# Notebook: a nanobody on a bacterial 6-carboxy-5,6,7,8-tetrahydropterin synthase

Target, 6-carboxy-5,6,7,8-tetrahydropterin synthase: MYELRVRAWFSAAHNLRQYRGKCEALHGHNYRVEVAVRGKELGAGGMLMDFGDLKAILRDILGNFDHRYLNEVPPFDVQEPSCENIARWISEEVQKRLPPGLKVFEVTVWESEDTASSFLAEP
Starting nanobody, the first parent (both chains are numbered sequentially): QVQLVESGGGSVQAGGSLRLSCAASGSSISDYFNGWYRQAPGKQRELVAAIFRSGYTIYADFVKGRFTISRDNAKNTVYLQMNSLKPEDTAVYYCKAIDMEEEDYDDRYAYWGQGTQVTVSS

Backbone model:
């Protein structure tokens, strides 16, 4: 079993609609995102897939949120834009764009240097 | 920096075909992840098809085998062949290039064309 990891980031604002606390008001973050992809078989060049291609997939997805107010961007116009929900959504969107035999294992979303949420795919 | 110009849009009856072209200049498209996206009025822009630097292709579920993305590096052009067109395919179609080698977050890494209209009448 092999694993690739790539990182990208985006900047966005949000607020949680049904939560009381610091996140209830409008907040801006520089989000860092890491995606882990797993597969059993290597292809051309001894790679699961090109790192550049995986990074481009992630950048394409994150570009929809960059410099935006997340609460206005589907699916977060109806779903809470928590780090947990963001991580899960990114995992689902990356999976749709992967070659056969590759699976998203983990997406980690850092909302600060000290805090992150991860979505972990089931084995 | 790459510039992208779409062409080949137009009006067609349901069941018809169109071939979209995305001509690139300023850089080689072989250095980029290339994709076609569409936006219908009042809707979000959505991925239609993409071709990886590696040559692997992906398609949105709604394509259902009707469209084919391809790349001609010698002509520096990305194509979208659209067959069996439906009224639901009516949208402005955009091509996009994503720079995979940009490591500075302050630099632009994504480039869009201006779009080409596709209209499919019943």
């Amino acid at each position: 079993m092999y694993e690739l990891r790539v990182r990208a980031w985006f900047s966005a604002a949000h607020n949680l609609r049904q939560y009381r606390g610091k996140c209830e008001a409008l907040h801006g973050h520089n989000y860092r995102v890491e995606v882990a992809v797993r597969g059993k078989e290597l292809g051309a060049g001894g790679m699961l897939m090109d790192f550049g291609d995986l990074k481009a997939i992630l950048r394409d997805i994150l570009g929809n949120f960059d410099h935006r107010y997340l609460n206005e961007v589907p699916p977060f116009d109806v779903q809470e834009p928590s780090c947990e929900n963001i991580a899960r959504w990114i995992s689902e969107e990356v999976q749709k764009r992967l070659p056969p035999g590759l699976k998203v294992f983990e997406v980690t979303v850092w909302e600060s240097e000290d805090t992150a949420s991860s979505f972990l795919a089931e084995p | 920096q790459v510039q992208l110009v779409e062409s080949g849009g137009g009006s067609v009856q349901a069941g018809g075909s169109l071939r979209l072209s995305c001509a690139a200049s300023g850089s080689s498209i072989s250095d980029y992840f290339n994709g076609w996206y569409r936006q219908a009025p009042g809707k979000q822009r959505e991925l239609v098809a993409a071709i990886f630097r590696s040559g692997y292709t992906i398609y949105a579920d709604f394509v259902k085998g009707r469209f084919t993305i391809s790349r001609d590096n010698a002509k520096n052009t990305v194509y979208l062949q659209m067959n069996s067109l439906k009224p639901e395919d009516t949208a402005v179609y955009y091509c996009k290039a994503i720079d995979m080698e940009e490591e500075d977050y302050d630099d632009r890494y994504a480039y869009w064309g201006q779009g080409t209209q596709v209209t499919v009448s019943s």

The structures and binding effects here are all computed, the effects from a model's own scoring of the interface; none was measured.

## CDR3 beside R59

The first variant carries E102Y and Y109G, both in CDR3. It is predicted to bind far worse, so the parent stays. In the parent, the backbone of binder E102 hydrogen-bonds to target R59, and the Y109 ring rests against the same arginine. The variant yields no dependable pose, so its new contacts can't be read. Losing the bulky Y109 side chain probably costs contact with R59, but the two edits are not separated.

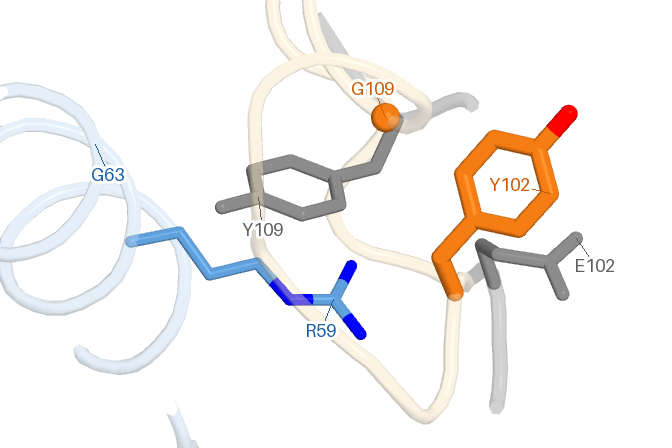
E102Y and Y109G, old side chains gray and new ones orange, with target residues R59 and G63 in blue; the variant is laid onto the earlier design's pose. Dashes in these pictures mark polar contacts in a single prediction; a bond that most other predictions lack is treated as absent in the text.

## CDR1 and CDR2 over the helices and the 97–100 loop

The next variant combines F33R in CDR1, R53G in CDR2 and Y109E in CDR3. The predicted effect is strongly negative, and the parent is kept. Binder F33 sits on target A56, R53 forms a salt bridge with target D50, and Y109 lies against R59. No reliable placement survives the edits. A likely contributor is charge: R53G removes the partner of acidic D50, though the blame can't be divided among the three.

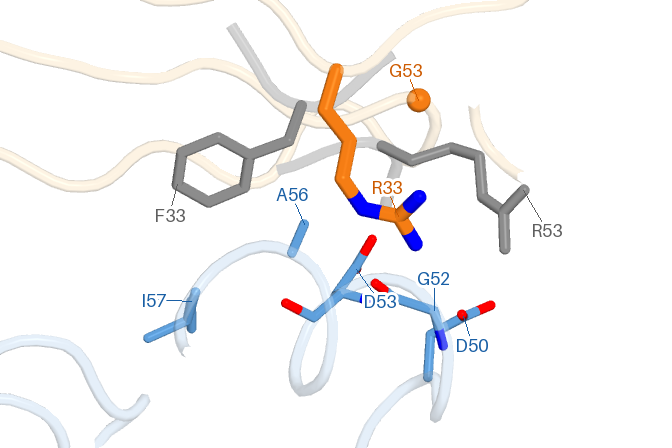
F33R and R53G, with target residues D50, G52, D53, A56 and I57.

Y56F and I58F in CDR2 now join K96R in CDR3. This set is predicted to be highly deleterious, and the parent remains. Y56 had covered target P99 and P100, I58 had touched R97, and K96 had formed a salt bridge with D60. The model finds no trustworthy pose for the variant. Because K96R keeps the positive charge and both CDR2 edits stay hydrophobic, simple chemistry doesn't explain so large a drop.

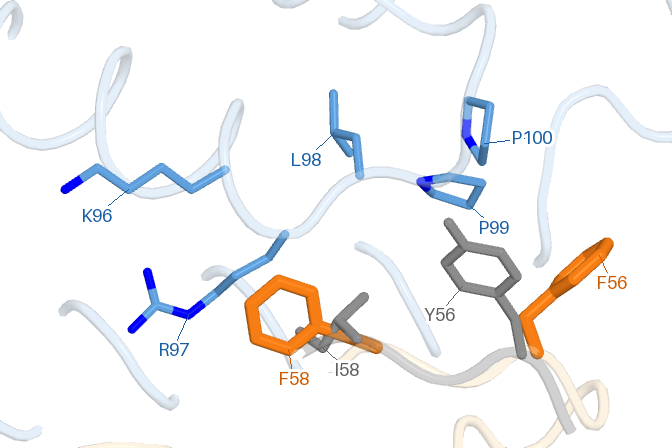
Y56F and I58F, with target residues K96, R97, L98, P99 and P100.

## CDR2 and CDR3 across the target's surface

F52R in CDR2 is combined with M100Y and Y105F in CDR3. Binding is predicted to weaken greatly, so nothing is carried forward. In the parent, F52 nestles among target D53, I57 and P99, M100 meets G52 and A56, and Y105 lies on W9. Again the pose is not dependable. Putting a charged arginine where F52 made greasy contacts may be part of the problem, but no edit is isolated.

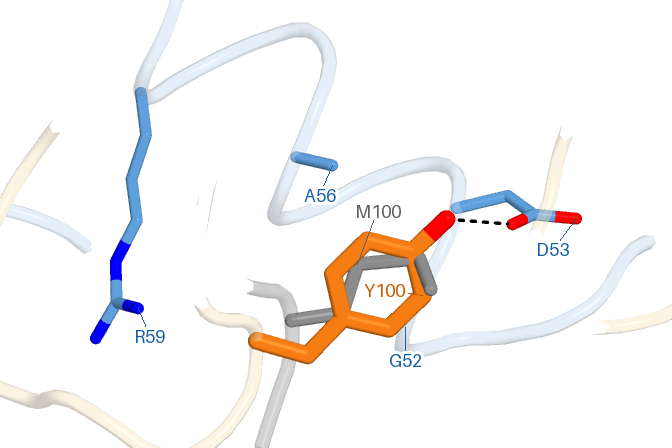
M100Y, with target residues G52, D53, A56 and R59.

Y105F returns, this time with Y109G. The variant is predicted to be much worse than the parent, which stays. Y105 had rested on target W9 and Y109 on R59; the modelled complex no longer settles convincingly. Y105F retains an aromatic ring, so the loss of the Y109 side chain is the larger change in bulk, but the pair can't be split.

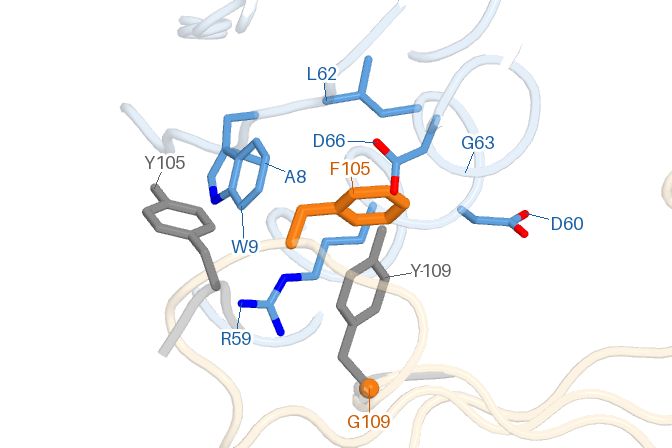
Y105F and Y109G, with target residues A8, W9, R59, D60, L62, G63 and D66; the variant is laid onto the earlier design's pose.

I58Y in CDR2 is tried with M100P and D106V in CDR3. This variant is predicted to strengthen binding and becomes the parent. Y58 touches both K96 and R97 of the target, where I58 met only R97. P100 keeps contact with G52 but gives up A56, and position 106 has no steady contact before or after. The Y56 side chain also gains a hydrogen bond to the backbone of L98. The broader tyrosine plausibly helps, though the gain belongs to the set.

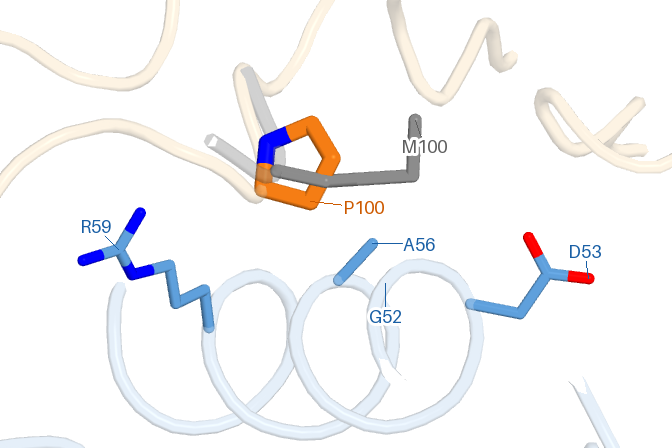
M100P, with target residues G52, D53, A56 and R59.

## The CDR3 segment along W9 and R59

E103D, R108I and Y109G all fall in CDR3. The predicted effect is positive, and these edits are carried forward. D103 and I108 now hydrogen-bond to target R59 through their backbones, while G109 only grazes it. Nearby, D104 forms a backbone-to-backbone hydrogen bond with W9, and Y105 reaches F10. E102's backbone bond to R59 and Y56's bond to L98 disappear. The new backbone bonds may outweigh the lost Y109 contact. Here Y109G is tolerated, in a different parent and in different company.

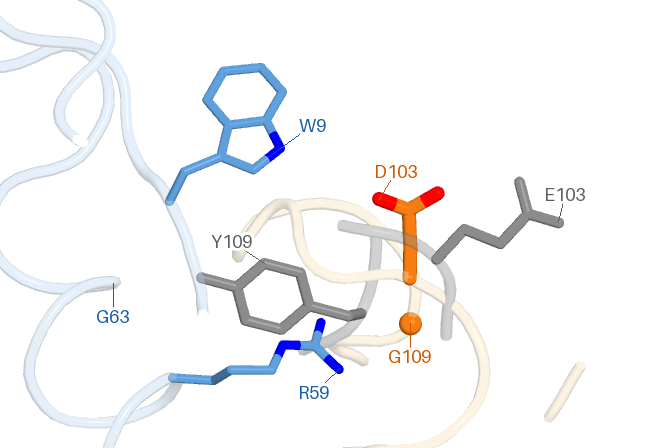
E103D and Y109G, with target residues W9, R59 and G63.

R53M in CDR2 is paired with D103E in CDR3. The variant is predicted to be neutral, so the parent stands. M53 loses the salt bridge to target D50 but lies against G52 and D53, and its backbone still bonds to D53. E103 loses the backbone bond to R59, as do Y105 and V106. New hydrophobic contact at 53 may offset some of these losses.

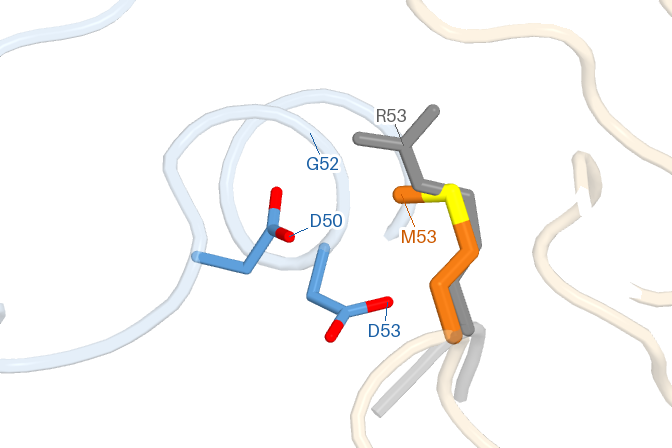
R53M, with target residues D50, G52 and D53.

D104E, Y105I and I108T are made together. No clear change in binding is predicted, and the parent is retained. E104 keeps the backbone pairing with target W9 but loses the salt bridge to K55. I105 only brushes W9 and R59, whereas Y105 had also covered F10 and D66 and hydrogen-bonded to D66 and H67. T108 preserves the backbone bond to R59. The contacts lost at 105 look substantial, and those that remain don't explain the even result.

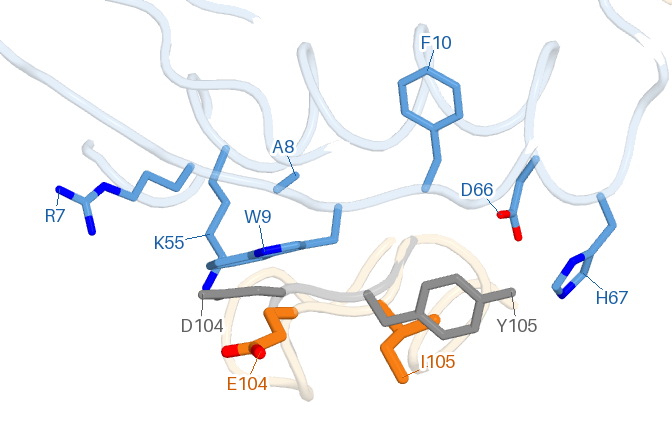
Y105I and D104E, with target residues R7, A8, W9, F10, K55, D66 and H67.

## CDR1 on A56, CDR3 on R59

F33Y in CDR1 comes with D103S and I108E in CDR3. The computed effect is flat, and the parent doesn't change. Y33 still lies on target A56 and I57, and both S103 and E108 keep their backbone bonds to R59. Y105 does lose its contacts with F10 and D66. Retaining the aromatic ring at 33 probably helps preserve that contact.

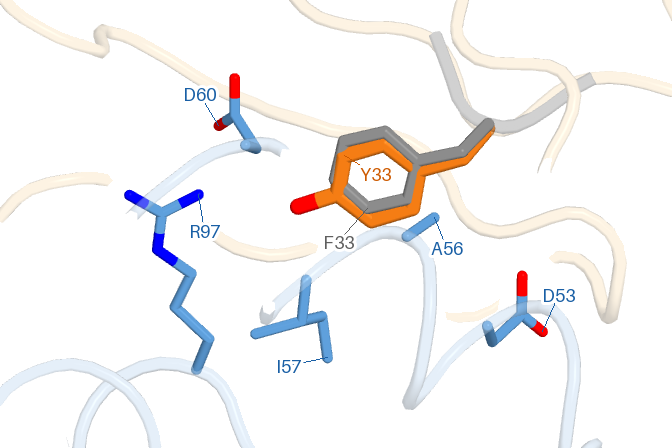
F33Y, with target residues D53, A56, I57, D60 and R97.

The following variant holds D99Q, V106N and I108N. It is predicted to bind about as well as the parent, which remains in place. Q99 and N108 keep backbone bonds to R59. By contrast, N106 has no steady contact, while V106 had bonded to W9 and R59 through its backbone and covered F10, R59, L62, G63 and D66. D104 also loses its links to W9 and K55. E102 regains a backbone bond to R59, but the contacts don't account for how little the prediction moves.

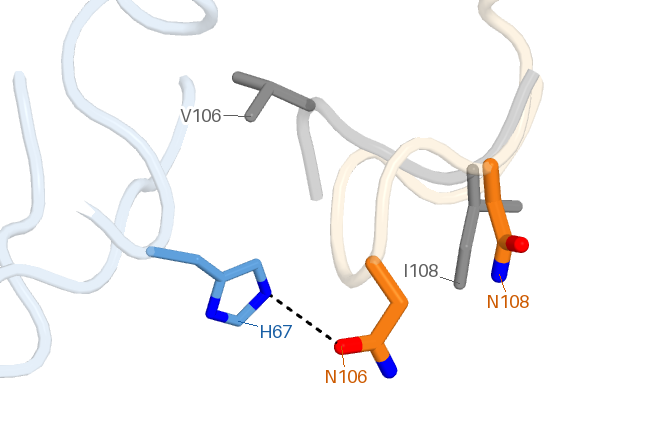
V106N and I108N, with target residue H67; the old binder is laid onto the new pose.

R53N and Y58F in CDR2 accompany Y105F in CDR3. Predicted binding holds level, so the parent is unchanged. N53 only skims D50 and D53, giving up the salt bridge. F58 stays on R97 but leaves K96. F105 still covers W9 and F10, yet loses the side-chain hydrogen bonds to D66 and H67. The retained aromatic contacts may cushion the loss of polar ones.

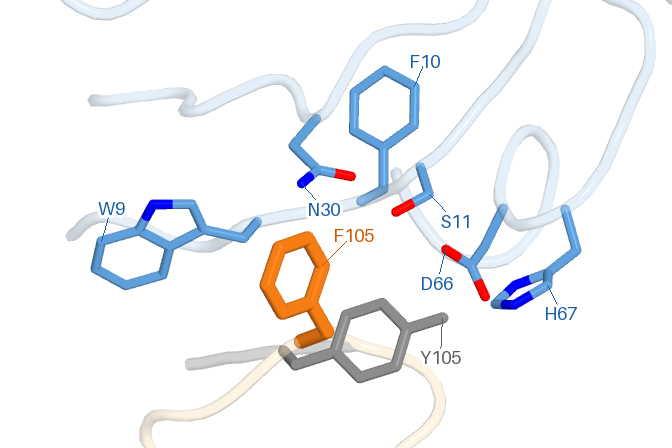
Y105F, with target residues W9, F10, S11, N30, D66 and H67.

D107G and A110T are both in CDR3. The pair is predicted to be beneficial and becomes the new parent. D107 had placed a negative charge close to target D66, also negative; G107 removes it. T110 gains a hydrogen bond to R59, which A110 had only grazed. Relief of repulsion and the added bond are both plausible reasons, but they arrive together.

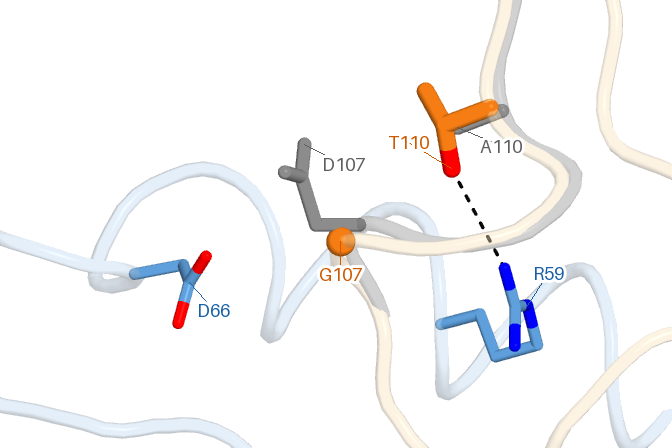
D107G and A110T, with target residues R59 and D66.

## CDR2's rim and CDR1

S54R and Y56W in CDR2 are joined by I98M in CDR3. The set is predicted to be neutral, and the parent stays. R54 keeps its backbone bond to D53 and adds contact with D50, but the S54 side chain's bond to D53 goes. W56 spreads over L98, P99 and P100 and still bonds to the backbone of R97, though no longer to that of L98. M98 adds A56 to its contacts. The larger side chains seem to trade polar contacts for surface cover.

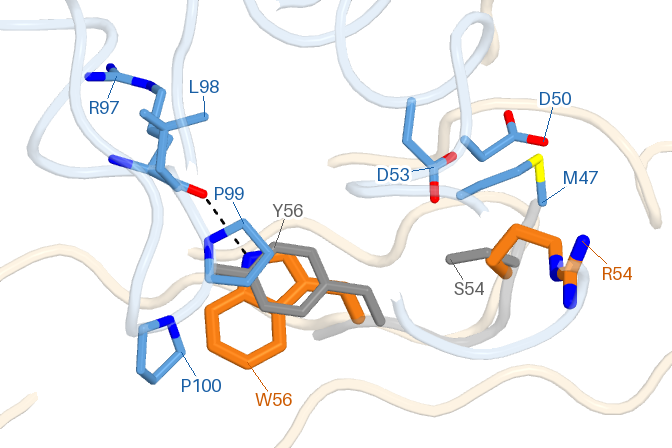
Y56W and S54R, with target residues M47, D50, D53, R97, L98, P99 and P100.

Y32N and F33Y in CDR1 are combined with E102R in CDR3. Binding is predicted to improve, and all three edits are carried forward. Y33 remains on target A56 but leaves D60, while positions 32 and 102 have no steady contact before or after. Elsewhere, L47 reaches R97 and S54 reaches D50. These modest shifts don't clearly explain the gain.

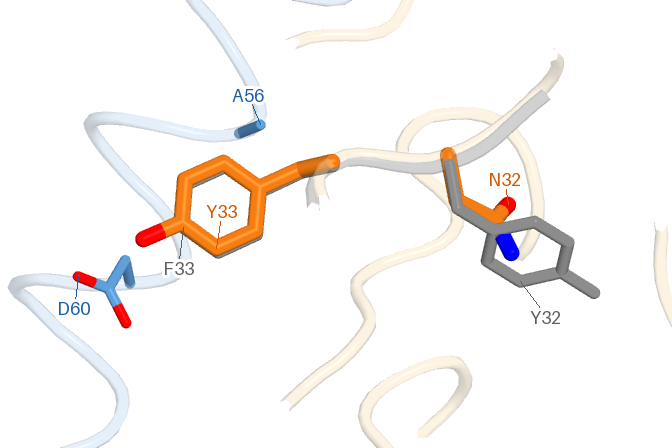
F33Y and Y32N, with target residues A56 and D60.

This last variant is the overall best, and it is predicted to bind far better than the starting nanobody: QVQLVESGGGSVQAGGSLRLSCAASGSSISDNYNGWYRQAPGKQRELVAAIFRSGYTYYADFVKGRFTISRDNAKNTVYLQMNSLKPEDTAVYYCKAIDPERDDYVGIGTYWGQGTQVTVSS

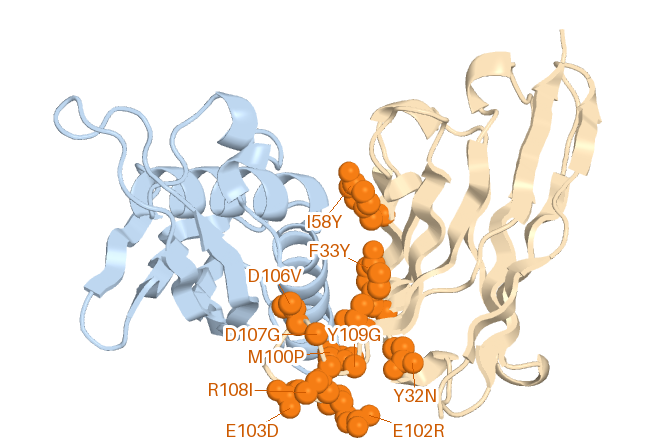
The whole final complex, target pale blue and binder pale orange, with side chains that differ from the start shown as orange spheres.

## What this target wants from a binder

The predictions favor an aromatic residue at binder position 33, against target A56: F and Y both serve, while R appears only in a strongly negative set. At 52, F suits the surface around D53, A56 and I57. At 53, R can pair with D50, but M and N also appear in neutral sets, so the salt bridge seems helpful rather than essential. Y or W at 56 covers the 97–100 loop while bonding to its backbone, and an aromatic at 58 suits R97; F at either position has also appeared in a failing set, so context matters.

In CDR3, K96 offers a positive charge to D60. Backbone bonds from 103 and 108 to R59 survive several side-chain changes, though D103E loses the one at 103. Y105 and V106 make broad contacts around W9, F10 and D66, yet replacing them came out neutral in mixed sets. T110 can bond to R59.

The predictions advise against a negative charge near D66 and arginine at 33 or 52, with the caution that these edits were never tested alone. G109 deserves particular care: it appears in two strongly negative variants and one positive one, so its effect seems to depend on the surrounding loop.